# Side-chain substitutions in a nanobody against a Rhodobacterales ATP-binding protein

The target is an ATP-binding protein from Rhodobacterales, possibly a single domain of it.

Target sequence: MSKGCYSIHLTQPEDFLSVRGALAGIRDDFLHQGHSAEQFLKIEMVLAEALNNIAEHGGPGVHNSPITIKWQYEQGLFSATLKDNGRPFPTAVIPDRGSPRPDVDDKDLPEGGFGWHIISQLCDSVRYQRSAGQNKLAIGLRA

Starting nanobody, numbered sequentially along the chain: QVQLQESGGGLVQAGGSLRLSCAASGNIERIYLSGWYRQAPGKEREFVAAIGPSKYQLYADSVKGRFTISRDNAKNTVYLQMNSLKPEDTAVYYCASDFFDYWGQGTQVTVSS

A model of the two together, with the target as the first chain:
């Protein structure tokens, strides 16, 4: 079992440098725990999409509290839970829970296009929960 | 900000090939994830291909084996090589970058029977 936990503090609007820094940190931790860069390729695309969606759509709340990522990897199964205190995600565009990827019309997508498209194609499971002012996004994929 | 410019679209016969280019300018250090989307008349915009910073490539099932996405970092340009084109590939093709916040104006691809 490999695992890690990261907290990301966004320092400015559209803070892609903080997102990229976190991805680099997670990649380095994943490699140091005995895994390959090739295994991380799919994971990187999924996490980048998730973090960008949180940073882009979360509003002021994502700047006042850290985004947290808790991940684990065992026997080819990568899973992660991302938490943030931003605005609720538009549920119409989030892939169906525990199911094969749902069919989502473009007219139901938030401004900025297909933010969940990579996650819906690459993840075997996606679950979203909103409670007590917090978003929780859980993802799972084979890598 | 980032500006994206598509080129390489046009009219081609079924079975033919085209190569689309997406040149990026502006704050290009912000570019992390790049991709291609397309929209046919009367249809929803659909995902075609994406390429990440580690050059991992993702394709829609409808284009796997026929289309190849690639990146030339020296030219800040992303390519979509489209082979074995079919009439159903007819669409406006859009380049998107940086978590899909930046979009080009689109380039028309028309595949005749």
């Amino acid at each position: 079992m490999s695992k890690g936990c990261y907290s990301i503090h966004l320092t400015q609007p559209e803070d892609f440098l903080s997102v990229r820094g976190a991805l680099a940190g997670i990649r380095d931790d994943f490699l140091h725990q005995g895994h390959s860069a090739e295994q991380f390729l799919k994971i990187e695309m999924v996490l980048a999409e998730a973090l960008n969606n949180i940073a882009e759509h979360g509003g002021p709340g994502v700047h006042n509290s850290p985004i947290t990522i808790k991940w684990q990897y065992e026997q080819g199964l990568f899973s992660a839970t991302l938490k943030d205190n931003g605005r609720p995600f538009p549920t119409a565009v989030i892939p169906d829970r525990g199911s094969p990827r749902p069919d989502v019309d473009d007219k139901d997508l938030p401004e900025g296009g297909f933010g969940w498209h990579i996650i819906s194609q690459l993840c075997d499971s996606v679950r979203y929960q909103r409670s007590a002012g917090q978003n929780k996004l859980a993802i799972g994929l084979r890598a | 900000q980032v500006q994206l410019q598509e080129s390489g679209g046009g009219l081609v016969q079924a079975g033919g090939s085209l190569r689309l280019s997406c040149a990026a300018s502006g704050n290009i250090e912000r570019i992390y994830l790049s991709g291609w989307y397309r929209q046919a008349p009367g249809k929803e915009r659909e995902f075609v291909a994406a390429i990440g910073p580690s050059k991992y490539q993702l394709y829609a099932d409808s284009v796997k084996g026929r289309f190849t996405i690639s990146r030339d970092n020296a030219k800040n340009t992303v390519y979509l090589q489209m082979n074995s084109l079919k009439p159903e590939d007819t669409a406006v093709y859009y380049c998107a970058s940086d978590f899909f916040d930046y979009w080009g104006q689109g380039t028309q691809v028309t595949v005749s029977s």

All structures and binding outcomes described here are computational predictions, and none has been measured.

## 1. Phe99Thr

Phe99, in the nanobody's CDR3, packs against target Phe16, Ala48 and Asn52. Replacing it with threonine increases predicted affinity, and this mutant becomes the parent sequence.

Thr99 only grazes target Glu56, but the nanobody shifts. Its Tyr32 gains contacts with target Asn52 and the Phe16 backbone, and its Leu33 reaches target Glu49, while some CDR1 hydrogen bonds to target Arg20 and Glu44 are lost. Removing the ring may let CDR1 settle more favorably.

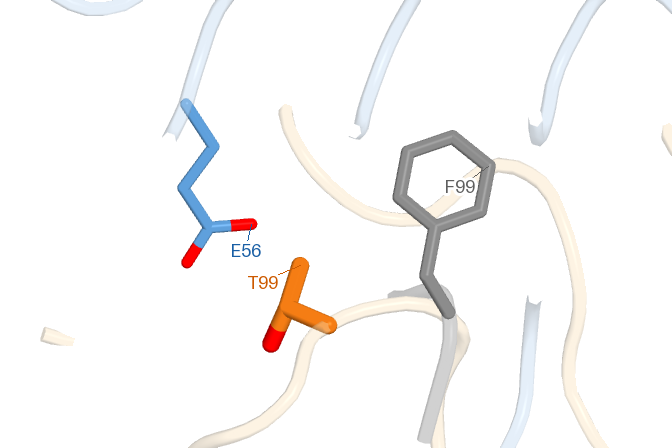
Phe99Thr near target Glu56, with the old binder laid onto the new pose; the old side chain is gray, the new one orange and target residues blue. Each close-up shows one of several predicted models, with close polar atoms joined by dashes; the discussion ignores those that don't recur across predictions.

## 2. Leu33Trp and Asp98Ser

Leu33, in CDR1, rests on target Met45, Glu49, Phe114 and Ile118. Asp98, in CDR3, hydrogen-bonds to target Asn52 but lies against the like charge of Glu49. Together, the substitutions are predicted to be deleterious, and the parent sequence is kept.

In a shifted pose, Trp33 packs on target Leu41 and Met45, and Ser98 finds no steady partner. The nanobody's Ser54 also loses its hydrogen bond to target Glu44. The rearrangement may be the cost, but neither substitution can be singled out.

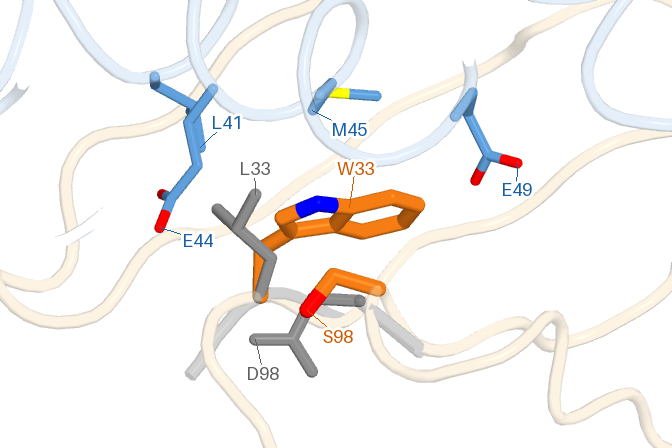
Leu33Trp and Asp98Ser with target Leu41, Glu44, Met45 and Glu49, the old binder laid onto the new pose.

## 3. Phe100Gly

Phe100, in CDR3, makes only glancing contact with target Glu56. Its substitution by glycine is predicted to be neutral and is not adopted.

The Gly100 backbone hydrogen-bonds to that glutamate, while the nanobody's Phe47 loses contact with target Ile118. The ring at position 100 apparently contributes little in this pose.

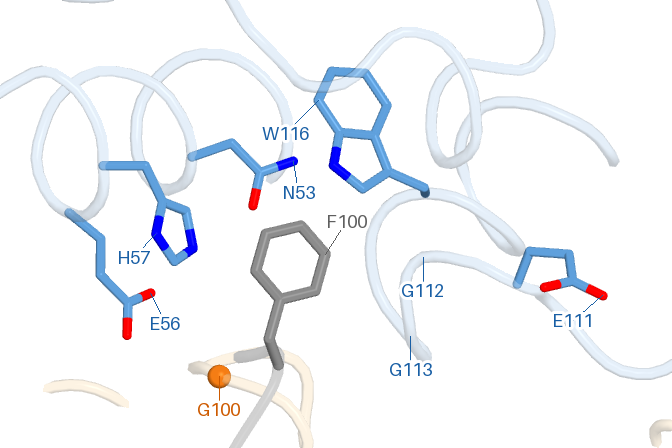
Phe100Gly with nearby target residues, including Asn53, Glu56, His57 and Trp116.

## 4. Ser54Tyr

Ser54, in CDR2, hydrogen-bonds to target Glu44. With tyrosine here, predicted affinity decreases, so the parent sequence stands.

The nanobody adopts a different pose, with Tyr54 against target Ala37. Tyrosine retains a hydroxyl but holds it much farther from the backbone, probably too far to reproduce the serine's bond.

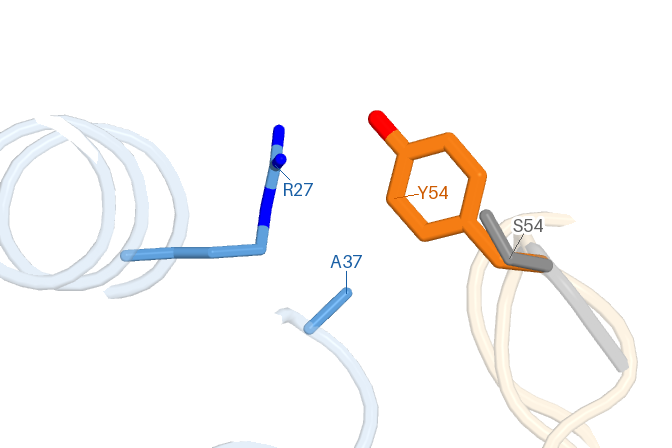
Ser54Tyr with target Arg27 and Ala37, the old binder laid onto the new pose.

## 5. Ser54Met

Methionine now replaces the same serine, the partner of target Glu44. The substitution is predicted to be deleterious and is discarded.

Met54 has no lasting target contact. Its side chain cannot donate a hydrogen bond to a carboxylate, so a polar interaction seems to be given up with nothing in return.

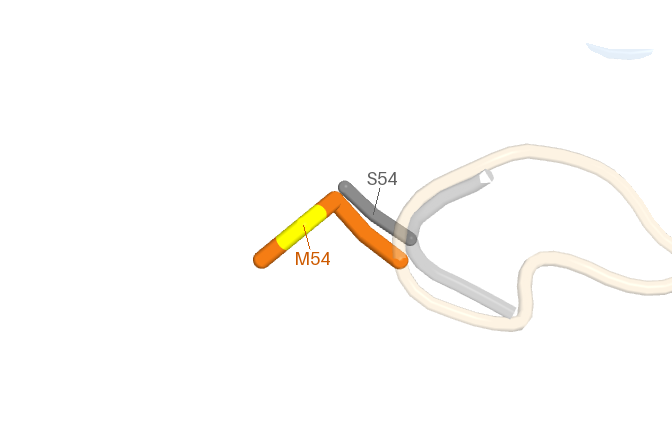
Ser54Met, the old binder laid onto the new pose, with no target residue close enough to draw.

## 6. Tyr56Thr

Tyr56, in CDR2, lies across Leu41, Lys42 and Met45 of a target helix. Threonine at this position decreases predicted affinity, and tyrosine is retained.

The pose changes, leaving Thr56 against target Glu38 and Leu41. A short, branched side chain probably cannot cover the nonpolar surface that an aromatic ring spans.

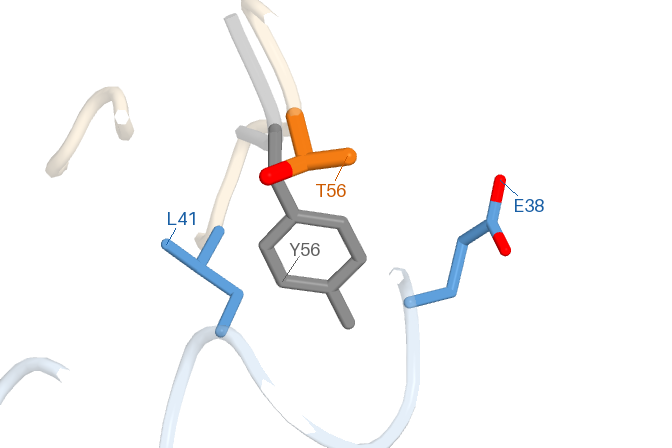
Tyr56Thr with target Glu38 and Leu41, the old binder laid onto the new pose.

## 7. Arg30Ile and Asp98Ser

Arg30, in CDR1, forms a salt bridge with target Glu14 and packs on Phe16. Asp98 still bonds to target Asn52 and sits beside the acidic Glu49. Predicted affinity increases, making this double mutant the parent sequence.

Ile30 has no steady contact, whereas Ser98 hydrogen-bonds to target Glu49 and packs on Phe114. The nanobody's Glu29 also gains a salt bridge with target Arg20. Exchanging charge repulsion for a hydrogen bond is a plausible benefit, although Asp98Ser is not tested alone and was also part of the less favorable mutant 2.

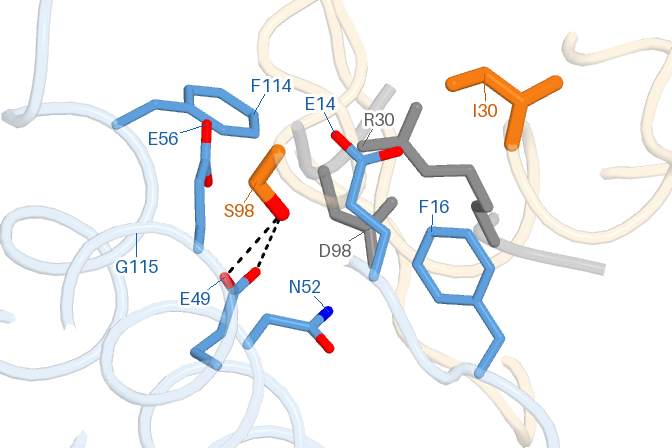
Arg30Ile and Asp98Ser with target residues including Glu14, Phe16, Glu49, Asn52 and Phe114.

## 8. Ser54Tyr in the new parent sequence

Ser54 now engages target Glu44 through its backbone as well as its hydroxyl. Introducing tyrosine causes a large decrease in predicted affinity, and the serine stays.

Tyr54 hydrogen-bonds to the backbone of target Arg20 but merely packs against Glu44. The salt bridge from nanobody Glu29 to target Arg20 also disappears. The new bond seems a poor replacement for the close polar fit of serine.

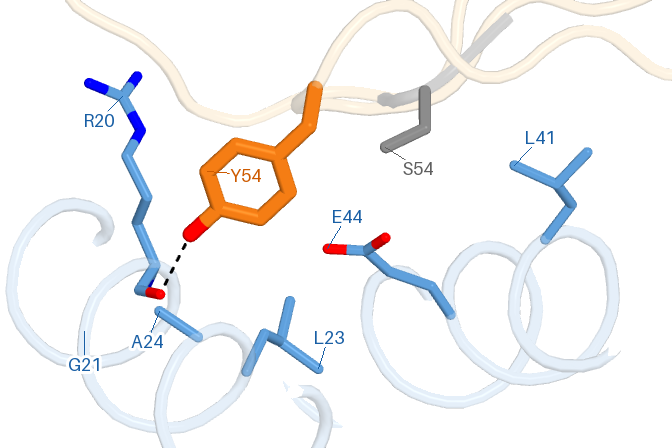
Ser54Tyr among target residues including Arg20, Leu23, Leu41 and Glu44.

## 9. Ala50Arg and Tyr56Trp

In CDR2, Ala50 lightly brushes target Met45 and Ile118, while Tyr56 covers target Leu41, Lys42, Met45 and Leu122. The pair is predicted to be strongly deleterious and is not carried forward.

The mutant cannot be placed reliably on the target, so its contacts are unknown. A long, charged arginine may suit this nonpolar patch poorly, and tryptophan may crowd it, but their effects cannot be separated.

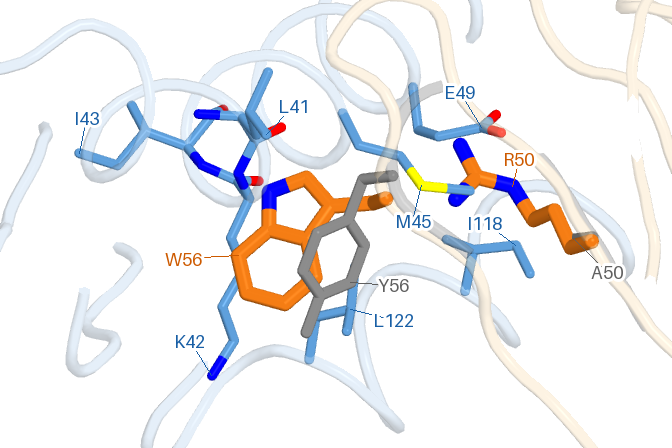
Ala50Arg and Tyr56Trp laid onto the earlier design's pose, with target residues including Leu41, Met45, Ile118 and Leu122.

## 10. Tyr56Lys and Thr99Val

Tyr56 occupies the patch formed by target Leu41, Lys42, Met45 and Leu122, and Thr99 now packs on target Phe16. Predicted affinity decreases sharply, leaving the parent sequence unchanged.

Again, no trustworthy pose emerges. Lysine would remove the ring and bring positive charge near target Lys42, while valine would remove a hydroxyl. Either could contribute.

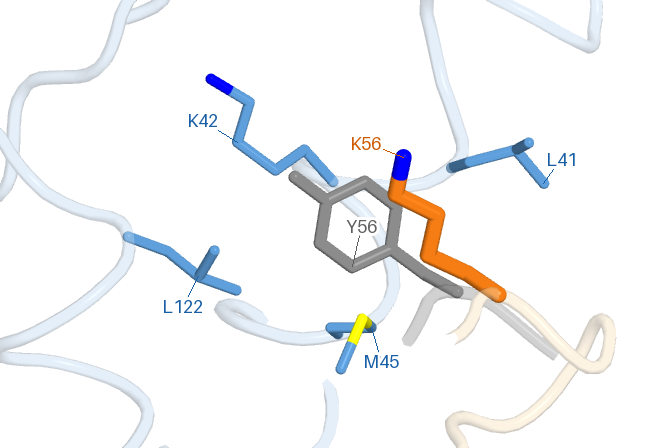
Tyr56Lys with target Leu41, Lys42, Met45 and Leu122.

## 11. Ser54Tyr and Thr99Gln

These substitutions replace the serine bonded to target Glu44 and the threonine resting on target Phe16. The combination is predicted to be deleterious and is set aside.

The pose shifts, Tyr54 packs on target Glu44 without bonding to it, and Gln99 has no stable partner. The result agrees with the other replacements of Ser54, though the glutamine's share is uncertain.

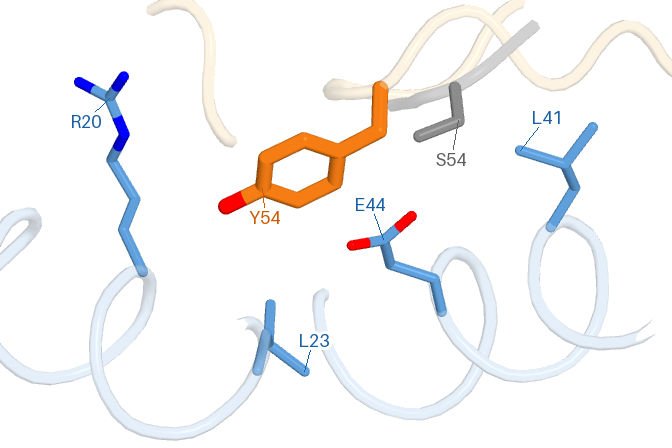
Ser54Tyr with target Arg20, Leu23, Leu41 and Glu44.

## 12. Ser34Ile

Ser34, in CDR1, has only marginal contact with target Phe114. Isoleucine here greatly decreases predicted affinity and is not kept.

Ile34 makes no steady target contact, so its own interactions do not explain the size of the effect. Its bulk may reposition the loop: nanobody Glu29 loses its salt bridge to target Arg20, and nanobody Leu33 leaves target Ala48.

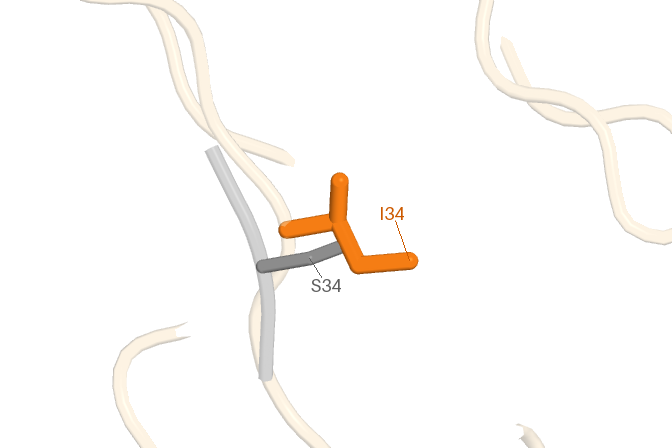
Ser34Ile, with no target residue close enough to draw.

## 13. Leu58Ile

Leu58, in CDR2, packs against target Ile118, Gln121 and Leu122. Predicted affinity is essentially unchanged with isoleucine, and the parent sequence keeps leucine.

Ile58 preserves the contacts with target Ile118 and Leu122 and trades Gln121 for Met45. This largely nonpolar surface appears to accept either isomer.

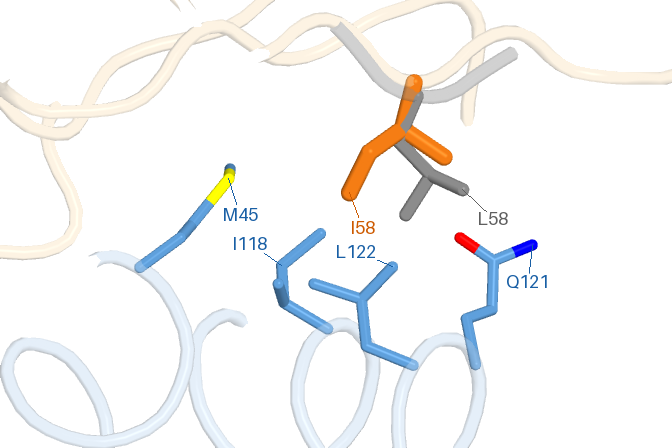
Leu58Ile with target Met45, Ile118, Gln121 and Leu122.

## 14. Glu29Leu

Glu29, in CDR1, packs on target Phe16 and Arg20 and forms a salt bridge with the arginine. A leucine in its place is predicted to be deleterious, so glutamate remains.

Leu29 holds no consistent contact with the target. Charge pairing probably keeps this part of the loop in place, a role that a nonpolar side chain cannot fill.

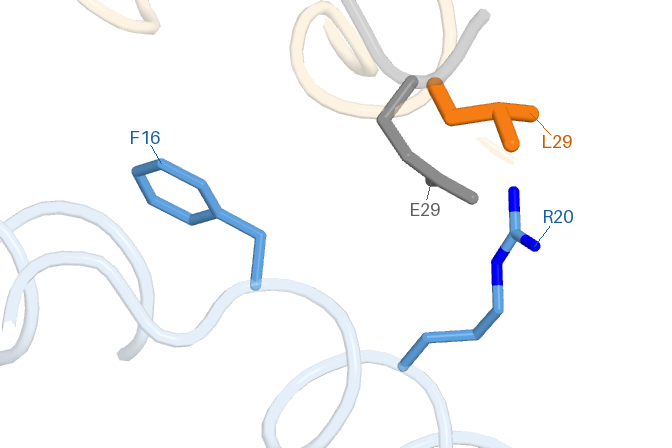
Glu29Leu with target Phe16 and Arg20.

## 15. Leu33Lys

In the present parent sequence, Leu33 packs on target Ala48 and Glu49. Predicted affinity decreases with lysine, which is not adopted.

Lys33 only skims target Glu49, Asn52 and Phe114 and forms no salt bridge, despite the nearby acid. Nonpolar packing appears to be worth more here than complementary charge.

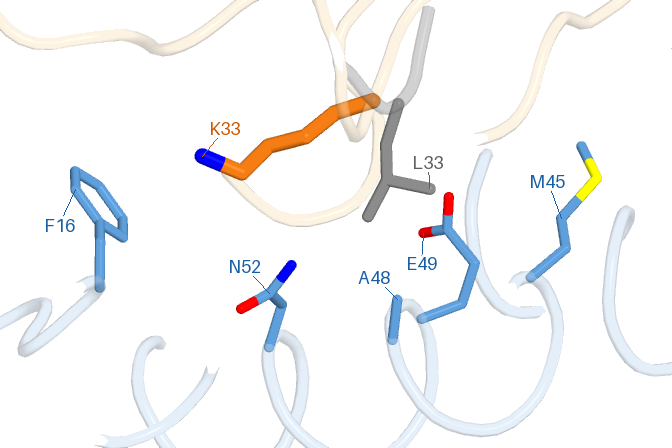
Leu33Lys with target Phe16, Met45, Ala48, Glu49 and Asn52.

## 16. Gly35Pro

Gly35, at the end of CDR1, is just within reach of target Phe114. Proline is predicted to be strongly deleterious, and the parent sequence is retained.

Pro35 has no steady target contact, and nanobody Phe47 loses its packing on target Ile118. These modest changes hardly account for the outcome. Proline restricts the backbone and lacks an amide hydrogen, so it may distort the strand leaving CDR1.

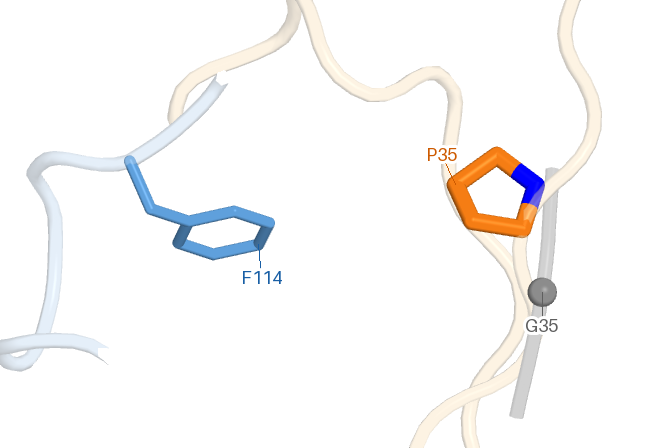
Gly35Pro with target Phe114.

## 17. Leu33Trp

Tryptophan replaces Leu33, which contacts target Ala48 and Glu49, this time with no accompanying substitution. The change is predicted to be beneficial, and the mutant becomes the parent sequence.

Trp33 packs among target Phe16, Val19, Arg20, Leu23, Ala48 and Asn52. The nanobody's Asn27 and Ile30 also reach target Phe16, and its Ser98 gains a backbone hydrogen bond with target Gly115. The broad indole ring seems to fill a space between helices that leucine only borders. In mutant 2, which still had Arg30, tryptophan lay against target Leu41 and Met45 instead, suggesting that its value depends on the surrounding sequence and pose.

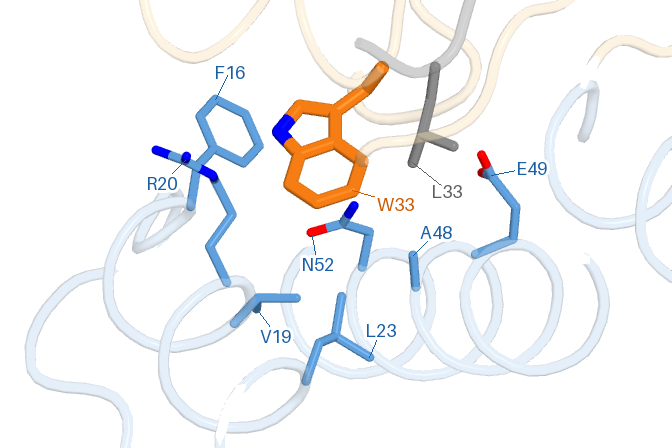
Leu33Trp with target Phe16, Val19, Arg20, Leu23, Ala48, Glu49 and Asn52.

## The resulting design and what the target favors

The best design is mutant 17, carrying Arg30Ile, Leu33Trp, Asp98Ser and Phe99Thr. Its predicted affinity is much higher than that of the starting nanobody, and its modelled interface is moderately confident.

Final sequence: QVQLQESGGGLVQAGGSLRLSCAASGNIEIIYWSGWYRQAPGKEREFVAAIGPSKYQLYADSVKGRFTISRDNAKNTVYLQMNSLKPEDTAVYYCASSTFDYWGQGTQVTVSS

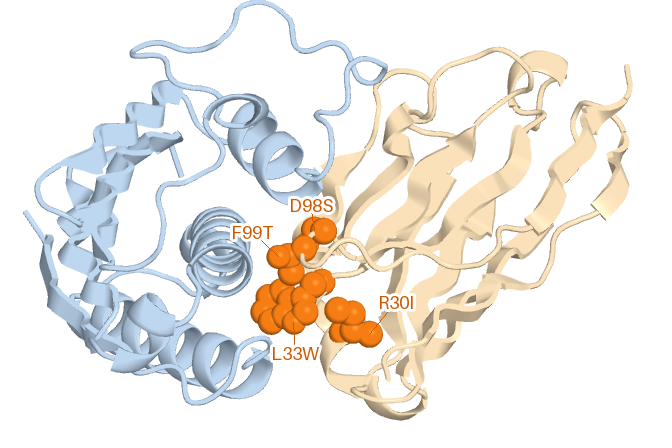
The final complex, with the target pale blue, the nanobody pale orange and side chains that differ from the start as orange spheres.

The predictions favor nonpolar packing in two regions. Trp33 of the nanobody fills the site around target Phe16, Leu23 and Ala48, provided the pose directs it there. Across target Leu41, Met45, Ile118 and Leu122, they favor tyrosine at position 56 and either leucine or isoleucine at 58.

The target's charged residues call for specific partners: an acid at nanobody position 29 for Arg20, and a small hydrogen-bond donor at 54 for Glu44. Small hydroxyl side chains also appear to suit CDR3, where Ser98 bonds to target Glu49 and Thr99 to target Asn52 and Glu56. Phe100 packs broadly around target Phe16 and Glu56 in the final model, although it was dispensable in an earlier pose.

The predictions argue against bulky residues at nanobody position 54, threonine at 56, lysine at 33, leucine at 29 and, less certainly, an acid at 98. They also favor keeping Ser34 and Gly35, which hardly contact the target yet tolerate isoleucine and proline, respectively, very poorly.